Nanobody substitutions against a Methanospirillum nucleotidyltransferase family protein

A phenylalanine on one of the target's beta strands sits between a cluster of aspartates and a helix with exposed nonpolar side chains. The target is a nucleotidyltransferase family protein from Methanospirillum, possibly a single domain of it, and the binder is a 122-residue nanobody. Nothing here is measured in the lab: both the structures and the outcomes are computed.

Target sequence: MFDLSDEEYQLLLGILNEHLSGCRVYAFGSRVKGDHHPWSDLDLYIESDKAISSELKEALSESDIPIFVDLIDSQEVSPEFRETLTKVGMVLVATIE

Starting nanobody: QVQLVESGGGSAQPGGSLRLSCAVSGSISNLVALGWFRQAPGKQRELVARIGTTGGTENYADSVKGRFTISRDNGWNTVYLQSNSLKPEDSAVYYCNVIQLNKRELVFYEYWGQGTQVTVSS

In silico complex, binder last:
């Protein structure tokens, strides 16, 4: 999934579940089933009514996940940005309770 | 900066085919969609086909479904429009379009080519 091993992907999901609540996480960009460079970022869009914590960003950067995980917070983007992202396509990664 | 150069336009008979190409160059990181639009005289520019970089998402105008096929190369350097079973109403200037995410500004930028004319005789 996203050119990550199953173990790396489960680590990603574990970190997201530990630091997020009441949100949906989507992936987009070059790693979502298409051509990408081996070191391309994994781009995540976090659809939440809460700001993304610095602890989540630190946990991802300190993990054994071998690539940079870019987080885009739905609270920091315009409605027009959200509309465009939906039109260009994104893949649901997780729904976090 | 992203630069787009269309080619492959020209004249066709009804029922004919043309393959349009768009060369994409410059700062091409974070492209999220590539597409073709067209504009006939006196009409608004309309979407013909779009392909998303998020894997296999293709959108076509109803008027071209089953006749036109959008595709791209693995390197994101070229987007194609295979235009089959051409009709006179397909006559228009065809424009290549890309959408790029700027992650620092959290905005999308659109870039357009100069256009290539397709003329289908009546």
């Amino acid at each position: 999934m996203f050119d990550l091993s199953d173990e790396e992907y489960q680590l990603l999901l574990g970190i997201l579940n530990e630091h997020l609540s009441g949100c949906r996480v989507y992936a987009f960009g070059s790693r979502v089933k298409g051509d990408h460079h081996p070191w391309s970022d994994l781009d995540l869009y976090i659809e939440s009514d809460k700001a993304i914590s610095s602890e989540l960003k630190e946990a991802l950067s300190e993990s054994d996940i071998p690539i940079f995980v870019d987080l885009i917070d739905s609270q920091e983007v315009s409605p027009e940005f959200r509309e465009t992202l939906t039109k260009v396509g994104m893949v649901l990664v997780a729904t976090i309770e | 900066q992203v630069q787009l150069v269309e080619s492959g336009g020209g004249s066709a008979q009804p029922g004919g085919s043309l393959r349009l190409s768009c060369a994409v160059s410059g700062s091409i990181s974070n492209l999220v969609a590539l597409g073709w639009f067209r504009q006939a005289p006196g009409k608004q520019r309309e979407l013909v086909a779009r392909i998303g970089t998020t894997g296999g998402t293709e959108n076509y105008a109803d008027s071209v479904k089953g006749r036109f096929t959008i595709s791209r190369d693995n390197g994101w350097n070229t987007v194609y429009l295979q235009s089959n079973s051409l009709k006179p109403e397909d006559s228009a200037v065809y424009y290549c379009n890309v959408i790029q995410l700027n992650k620092r500004e959290l905005v999308f930028y659109e870039y357009w080519g100069q256009g290539t004319q397709v003329t289908v005789s009546s």

Numbering runs sequentially along each chain and follows no antibody scheme. The phenylalanine is the target's Phe28, and the binder's CDR3 meets it with Leu101. From the same loop, Phe108 rests on the target's helical Phe81, Thr84 and Leu85, Leu106 covers Ile72, Glu76 and Val77, and Lys103 forms salt bridges with Asp41, Asp43 and Asp70. In CDR1, Val32 and Ala33 lie against the target's Val88, while Thr54 in CDR2 hydrogen-bonds to the backbone of the target's Gly89. Framework residues Arg72 and Trp76 reach the target's Asp35.

All substitutions are in the binder. Each candidate is made from, and compared with, the best design so far, called the incumbent.

1. G55R+I99T reduces predicted binding. Gly55 in CDR2 only grazes the target's Val32 and Lys33, and Ile99 in CDR3 grazes Thr84 and Val88. The candidate has no reliable pose. Arginine may be unwelcome beside a lysine, or threonine too polar beside Val88, but the effects cannot be separated.

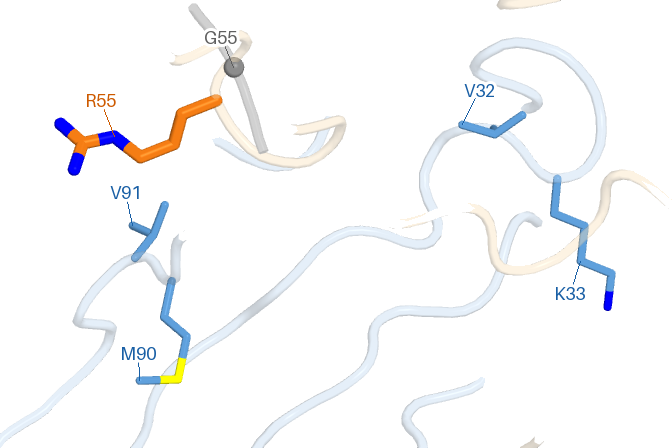
G55R near the target's Val32, Lys33, Met90 and Val91, with the old side chain gray, the new one orange and target residues blue. Each close-up shows one of several predicted models, with close polar atoms joined by dashes; a bond that most other predictions lack is treated as absent in the text.

2. With L106F, predicted binding is reduced. Leu106 in CDR3 fits against the target's Ile72, Glu76 and Val77, whereas the phenylalanine version cannot be placed with confidence. Both side chains are hydrophobic, so the likely problem is the size or shape of the ring.

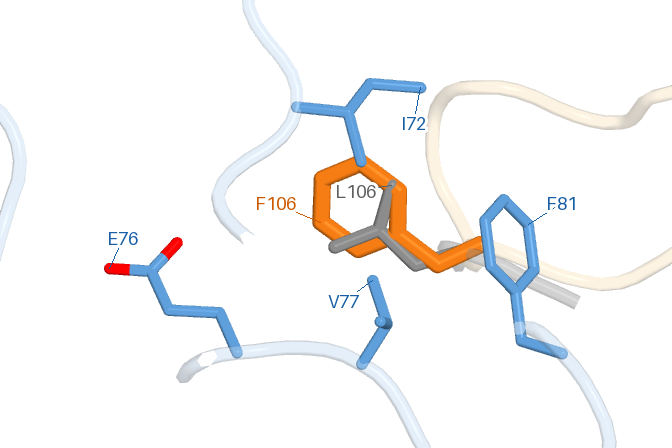
L106F beside the target's Ile72, Glu76, Val77 and Phe81.

3. L106I+F108R sharply reduces predicted binding, and no dependable pose remains. Isoleucine moves the branch point of the side chain that covers the target's Ile72 and Val77. Arginine brings a charge where an aromatic ring lay on Phe81, Thr84 and Leu85. The charge looks the harsher change, though neither is tested alone.

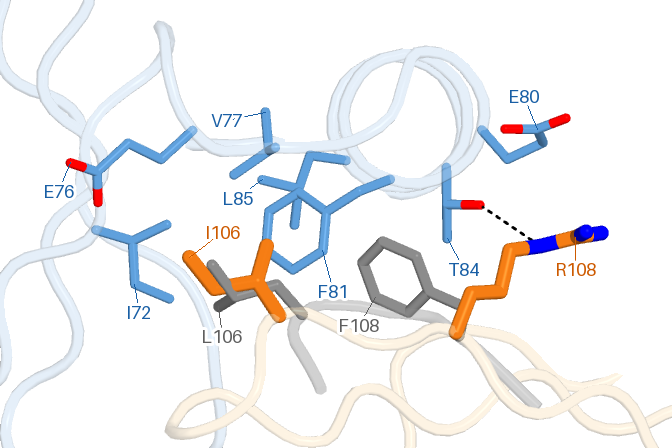
L106I+F108R with the target's Ile72, Glu76, Val77, Glu80, Phe81, Thr84 and Leu85.

4. Predicted binding is improved by T57N+L101F. In CDR3, Phe101 keeps leucine's contacts with the target's Phe28 and Phe81 and adds Ile72, plausibly filling this aromatic patch better. In CDR2, Asn57 hydrogen-bonds to the backbone of the target's Val88, which threonine only brushed. Either could explain the gain, which comes despite losing the Thr54 bond to Gly89 and the Lys103 bridge to Asp70. This candidate becomes the incumbent.

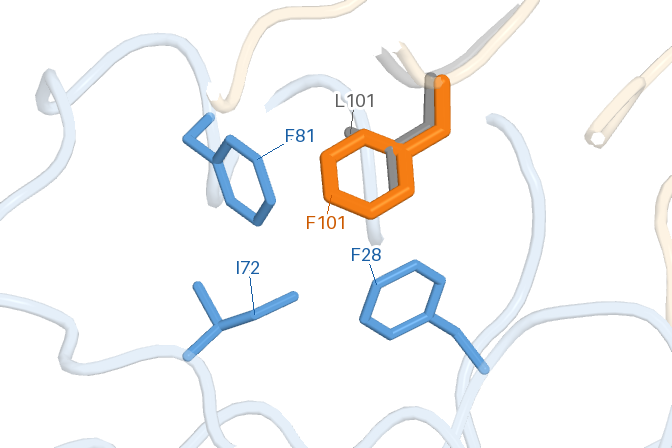
L101F among the target's Phe28, Ile72 and Phe81.

5. R50W+T53E, both in CDR2, leaves predicted binding reduced. Arg50 lies against the target's Lys87, but tryptophan finds no lasting contact. Thr53 touches the target's Gly29 and makes backbone hydrogen bonds with Lys33 and Val88, while glutamate merely rests on Lys33. The binder's Asn57 also loses its bond to Val88, suggesting a loop that sits less well overall.

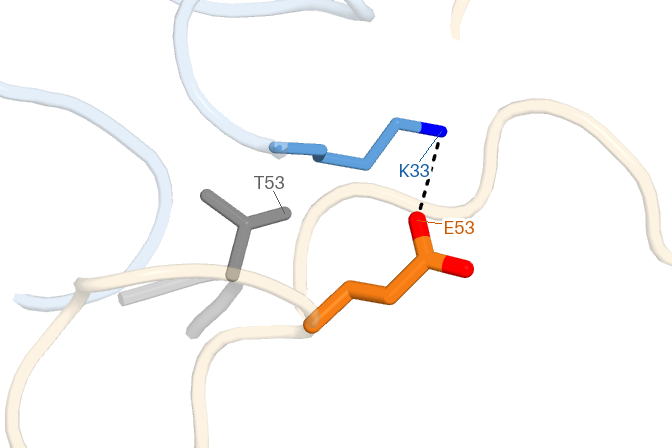
T53E near the target's Lys33, with the old binder laid onto the new pose.

6. For G52L+F108H, predicted binding is greatly reduced and the pose is uncertain. Leucine adds bulk in CDR2 where glycine hardly reaches the target's Val88. Histidine keeps a ring at 108 but offers polar nitrogens to Phe81, Thr84 and Leu85. This candidate alone cannot say which matters more.

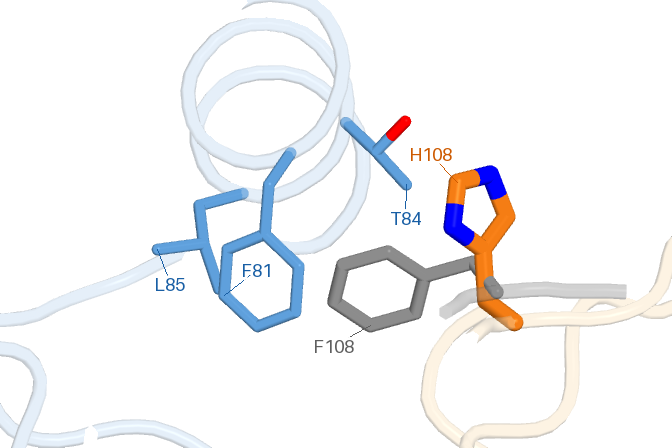
F108H by the target's Phe81, Thr84 and Leu85, with the variant laid onto the earlier design's pose.

7. K103S+F108M leaves predicted binding essentially unchanged. Serine gives up lysine's salt bridges to the target's Asp41 and Asp43 and just skims Asp70. Methionine covers the same Phe81, Thr84 and Leu85 as phenylalanine, while backbone hydrogen bonds rearrange around CDR1 and CDR2. Unless opposing effects cancel, the bridges seem dispensable and a flexible nonpolar chain can serve at 108. The incumbent stays.

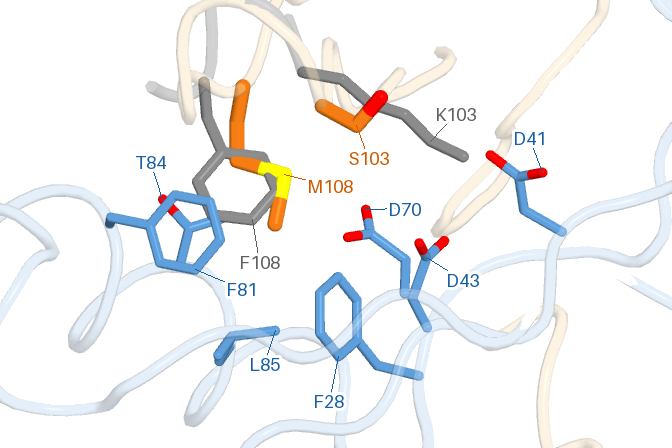
F108M and K103S with the target's Phe28, Asp41, Asp43, Asp70, Phe81, Thr84 and Leu85.

8. G52K+L106Q brings a large reduction in predicted binding. Lysine introduces a charge near the target's Val88, and glutamine puts an amide where leucine covered Ile72 and Val77. No trustworthy pose emerges. Both substitutions set polar groups against nonpolar surface, a plausible cost in either place.

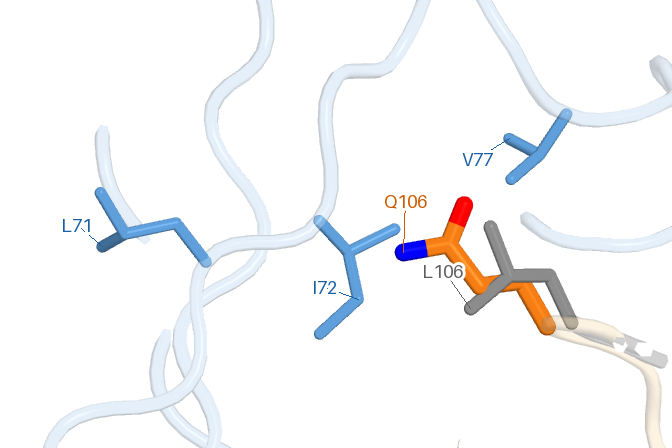
L106Q next to the target's Leu71, Ile72 and Val77.

9. A33L reduces predicted binding. In CDR1, alanine touches the target's Val88, and leucine reaches Lys87 as well. Elsewhere, however, the binder's Thr53 loses its backbone bond to Lys33, Thr54 leaves the target's Val32, and Ile99 leaves Val88. The larger side chain seems to prop neighboring loops away from the surface.

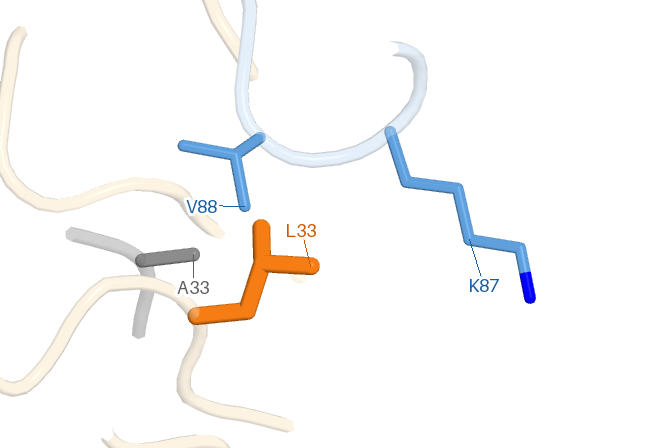
A33L against the target's Lys87 and Val88.

10. Predicted binding is reduced with V107A+F108L in CDR3. Position 107 skims the target's Phe81 before and after, and Leu108 still meets Phe81, Thr84 and Leu85. Lys103 regains its bridge to Asp70, but Leu106 slips off Val77, and both Ile99 and the Thr53 backbone lose their hold on Val88. Shrinking adjacent side chains may loosen the fit.

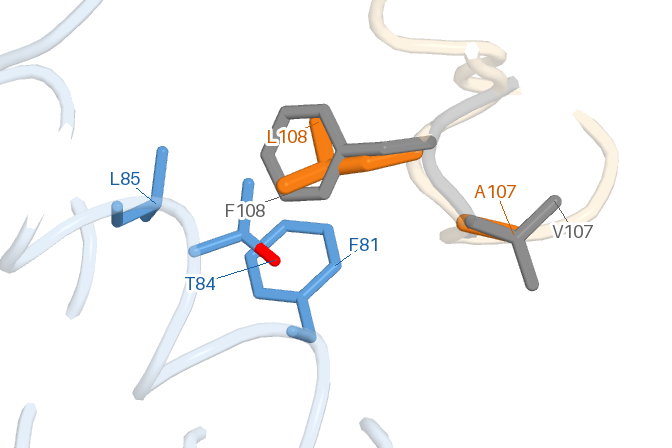
F108L and V107A by the target's Phe81, Thr84 and Leu85.

11. G52L+T54V improves predicted binding. The pose shifts: Leu52 settles on the target's Val88, and Val54 trades threonine's contact with the target's Val32 for Phe2, Ala27 and Phe28. In CDR3, Phe108 now reaches Phe28 and Phe101 reaches Asp43. The added nonpolar packing apparently outweighs the loss of Thr53's backbone bonds and of the binder's Val32 contact with Val88. Both substitutions enter the incumbent. Since Leu52 is accommodated here, suspicion in candidate 6 falls on His108, although Leu52 may need Val54 beside it.

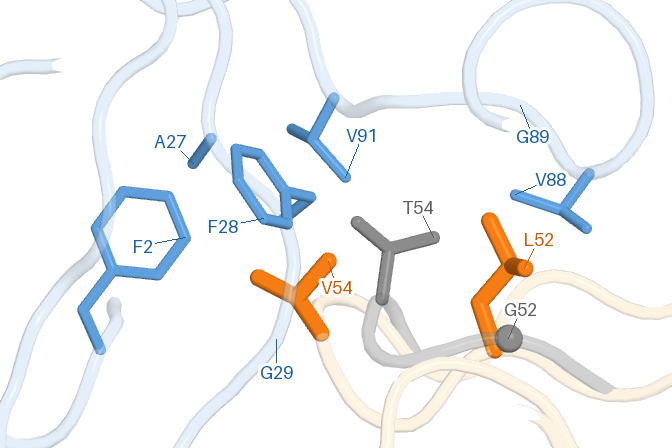
T54V and G52L with the target's Phe2, Ala27, Phe28, Gly29, Val88, Gly89 and Val91, the old binder laid onto the new pose.

12. Under L31V+R50L, predicted binding is steeply reduced, with no convincing pose. Leu31 in CDR1 had rested on the target's Val32, and Arg50 in CDR2 only bordered Lys87 and Val88. Such modest contacts do not readily explain so large a loss, and either residue might also support the binder's loops.

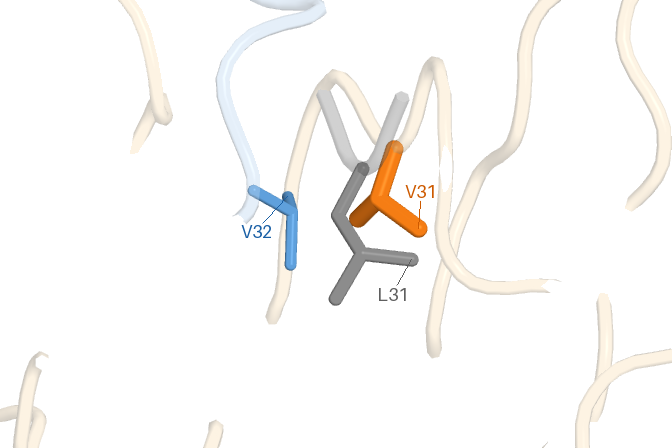
L31V beside the target's Val32.

13. N30S+F108R also reduces predicted binding heavily and leaves the pose unresolved. Asn30 in CDR1 scarcely meets the target's Ser30, whereas Phe108 by now lies on Phe28, Phe81, Thr84 and Leu85. Arginine at 108 is shared with candidate 3, which makes a charge on this patch the likelier cause.

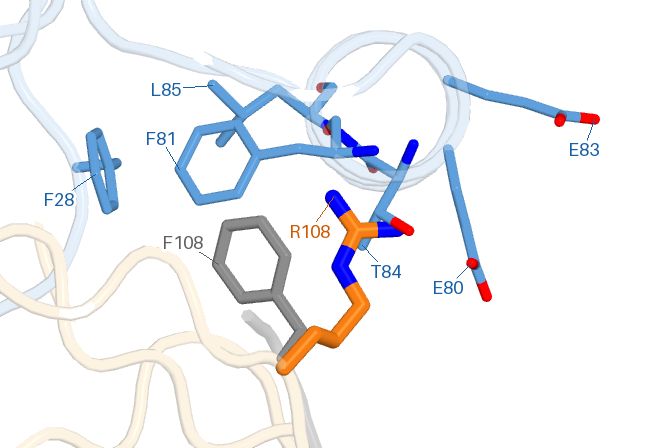
F108R near the target's Phe28, Glu80, Phe81, Glu83, Thr84 and Leu85, with the variant laid onto the earlier design's pose.

14. V54F results in reduced predicted binding. Phenylalanine retains valine's contacts with the target's Phe2, Ala27 and Phe28 and extends to Gly29 and Val91. The contacts alone do not account for the decline. The ring may fit awkwardly where a compact side chain sits easily.

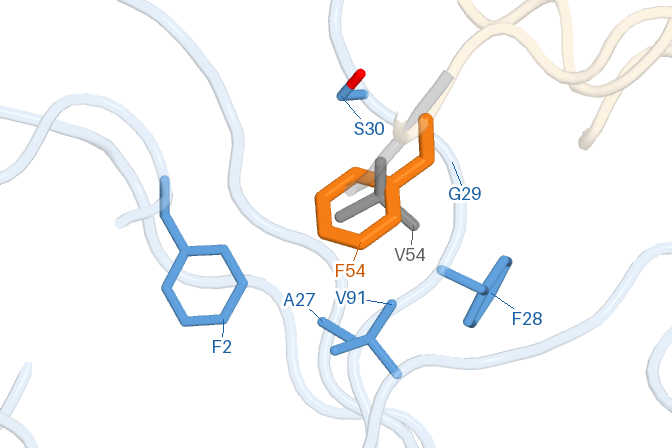
V54F among the target's Phe2, Ala27, Phe28, Gly29, Ser30 and Val91.

15. Predicted binding is reduced by T53S. Both residues lightly touch the target's Gly29, Ser30 and Val32, and serine also skims Arg31. The neighboring Val54, though, loses its packing on the target's Ala27. Threonine's methyl group may help hold CDR2 in shape.

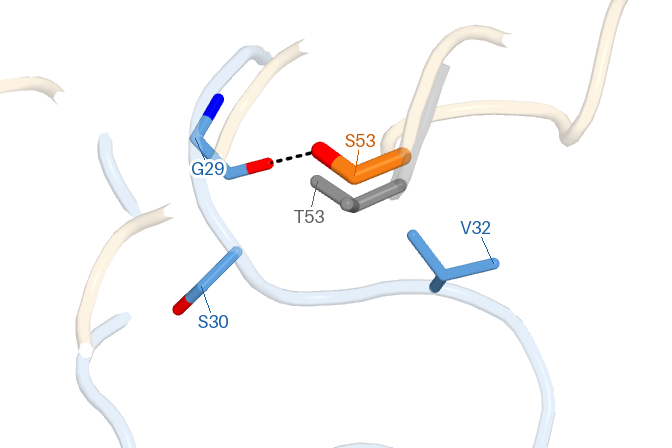
T53S by the target's Gly29, Ser30 and Val32.

16. A33V reduces predicted binding. Valine presses on the target's Val88, which alanine barely reaches in this pose, and the binder's Val32 gains contact there too. These additions do not explain the loss, but together with A33L the result suggests that position 33 is best kept small.

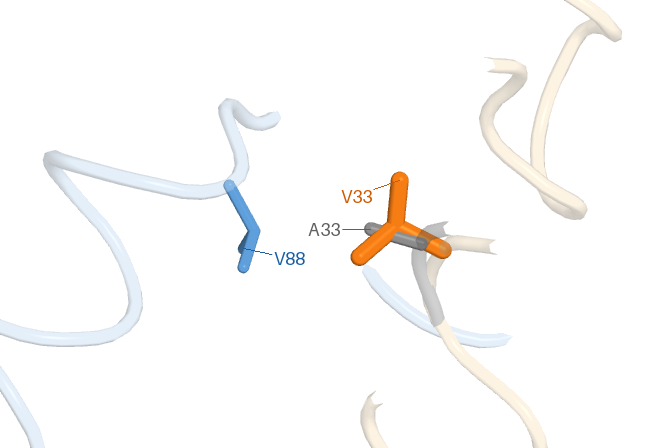
A33V against the target's Val88.

17. With F101N+F108E, predicted binding is drastically reduced. Both CDR3 rings had packed on the target's Phe28 and Phe81, with Phe101 also on Asp43 and Ile72, and Phe108 on Thr84 and Leu85. An amide and a carboxylate are poor substitutes on this largely nonpolar surface, which probably explains why no credible pose is found.

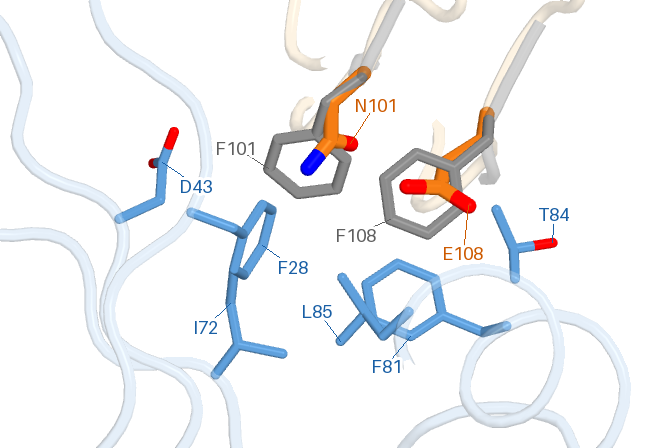
F108E and F101N with the target's Phe28, Asp43, Ile72, Phe81, Thr84 and Leu85, the variant laid onto the earlier design's pose.

18. N57P improves predicted binding. Asn57 no longer has a steady contact with the target, proline makes none either, and the binder's Lys103 loses its bridge to Asp41. The contacts therefore offer no explanation, though proline may stiffen CDR2 in a useful conformation. The substitution is carried into the incumbent.

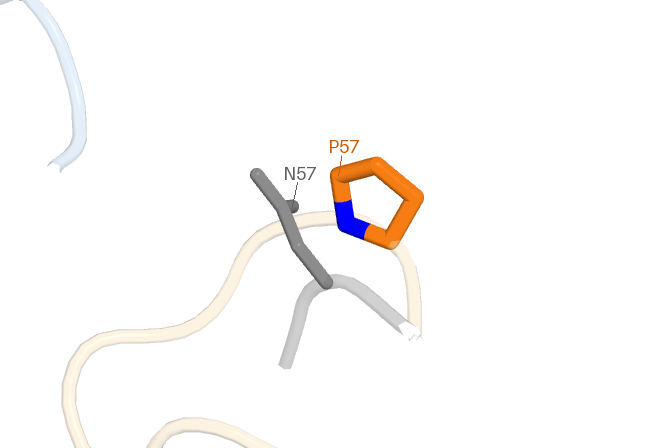
N57P, with no target residue close enough to be drawn.

19. L106V+F108Y leaves predicted binding much reduced and the binder without a firm placement. Valine shortens a side chain that now only brushes the target's Ile72, Glu76, Val77 and Phe81. Tyrosine adds a hydroxyl to the ring lying on Phe28, Phe81, Thr84 and Leu85. Burying that hydroxyl could be costly, but the shorter valine may contribute too.

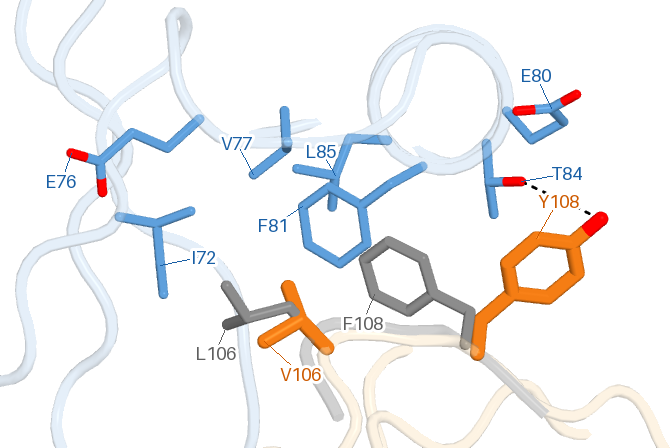
F108Y and L106V with the target's Ile72, Glu76, Val77, Glu80, Phe81, Thr84 and Leu85.

The best design overall is candidate 18, which carries G52L+T54V+T57P+L101F relative to the start. Its predicted binding is greatly improved over the starting nanobody, and its modelled interface is moderately confident.

Final nanobody: QVQLVESGGGSAQPGGSLRLSCAVSGSISNLVALGWFRQAPGKQRELVARILTVGGPENYADSVKGRFTISRDNGWNTVYLQSNSLKPEDSAVYYCNVIQFNKRELVFYEYWGQGTQVTVSS

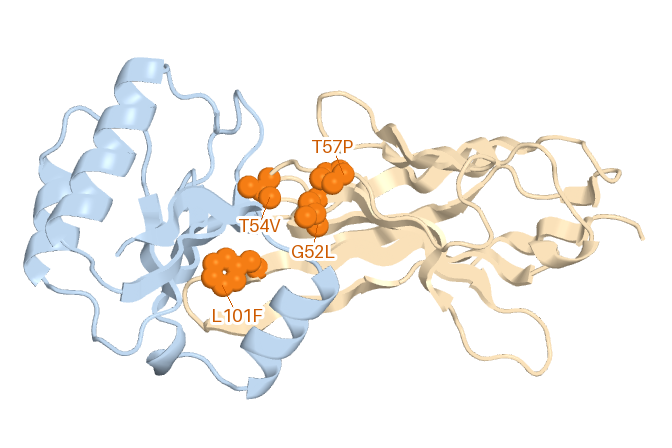
The whole final complex, with the target pale blue, the binder pale orange and side chains that differ from the start shown as orange spheres.

The predictions favor a binder that surrounds the target's Phe28 with well-fitted nonpolar side chains. From CDR3, phenylalanines at 101 and 108 share Phe28 and Phe81, with the first extending to Ile72 and the second to Thr84 and Leu85. Methionine appears tolerable at 108. From CDR2, a compact valine at 54 covers Phe2, Ala27, Phe28 and Gly29, paired with leucine at 52 on Val88 and Gly89. The binder's Val32 also meets Phe28, and its Trp76 rests on the target's Val32.

Around this core, the predictions favor alanine at 33, threonine at 53, proline at 57 and leucine at 106, even though their direct contacts are light or absent. Lys103 ends up bridging the target's Asp70, but its charge appears less important than the nonpolar packing.

They disfavor charged or polar groups at 108, although every such substitution came with a second change, and they disfavor extra bulk at 33, 54 and 106. On this target, a side chain that touches more residues does not necessarily improve predicted binding.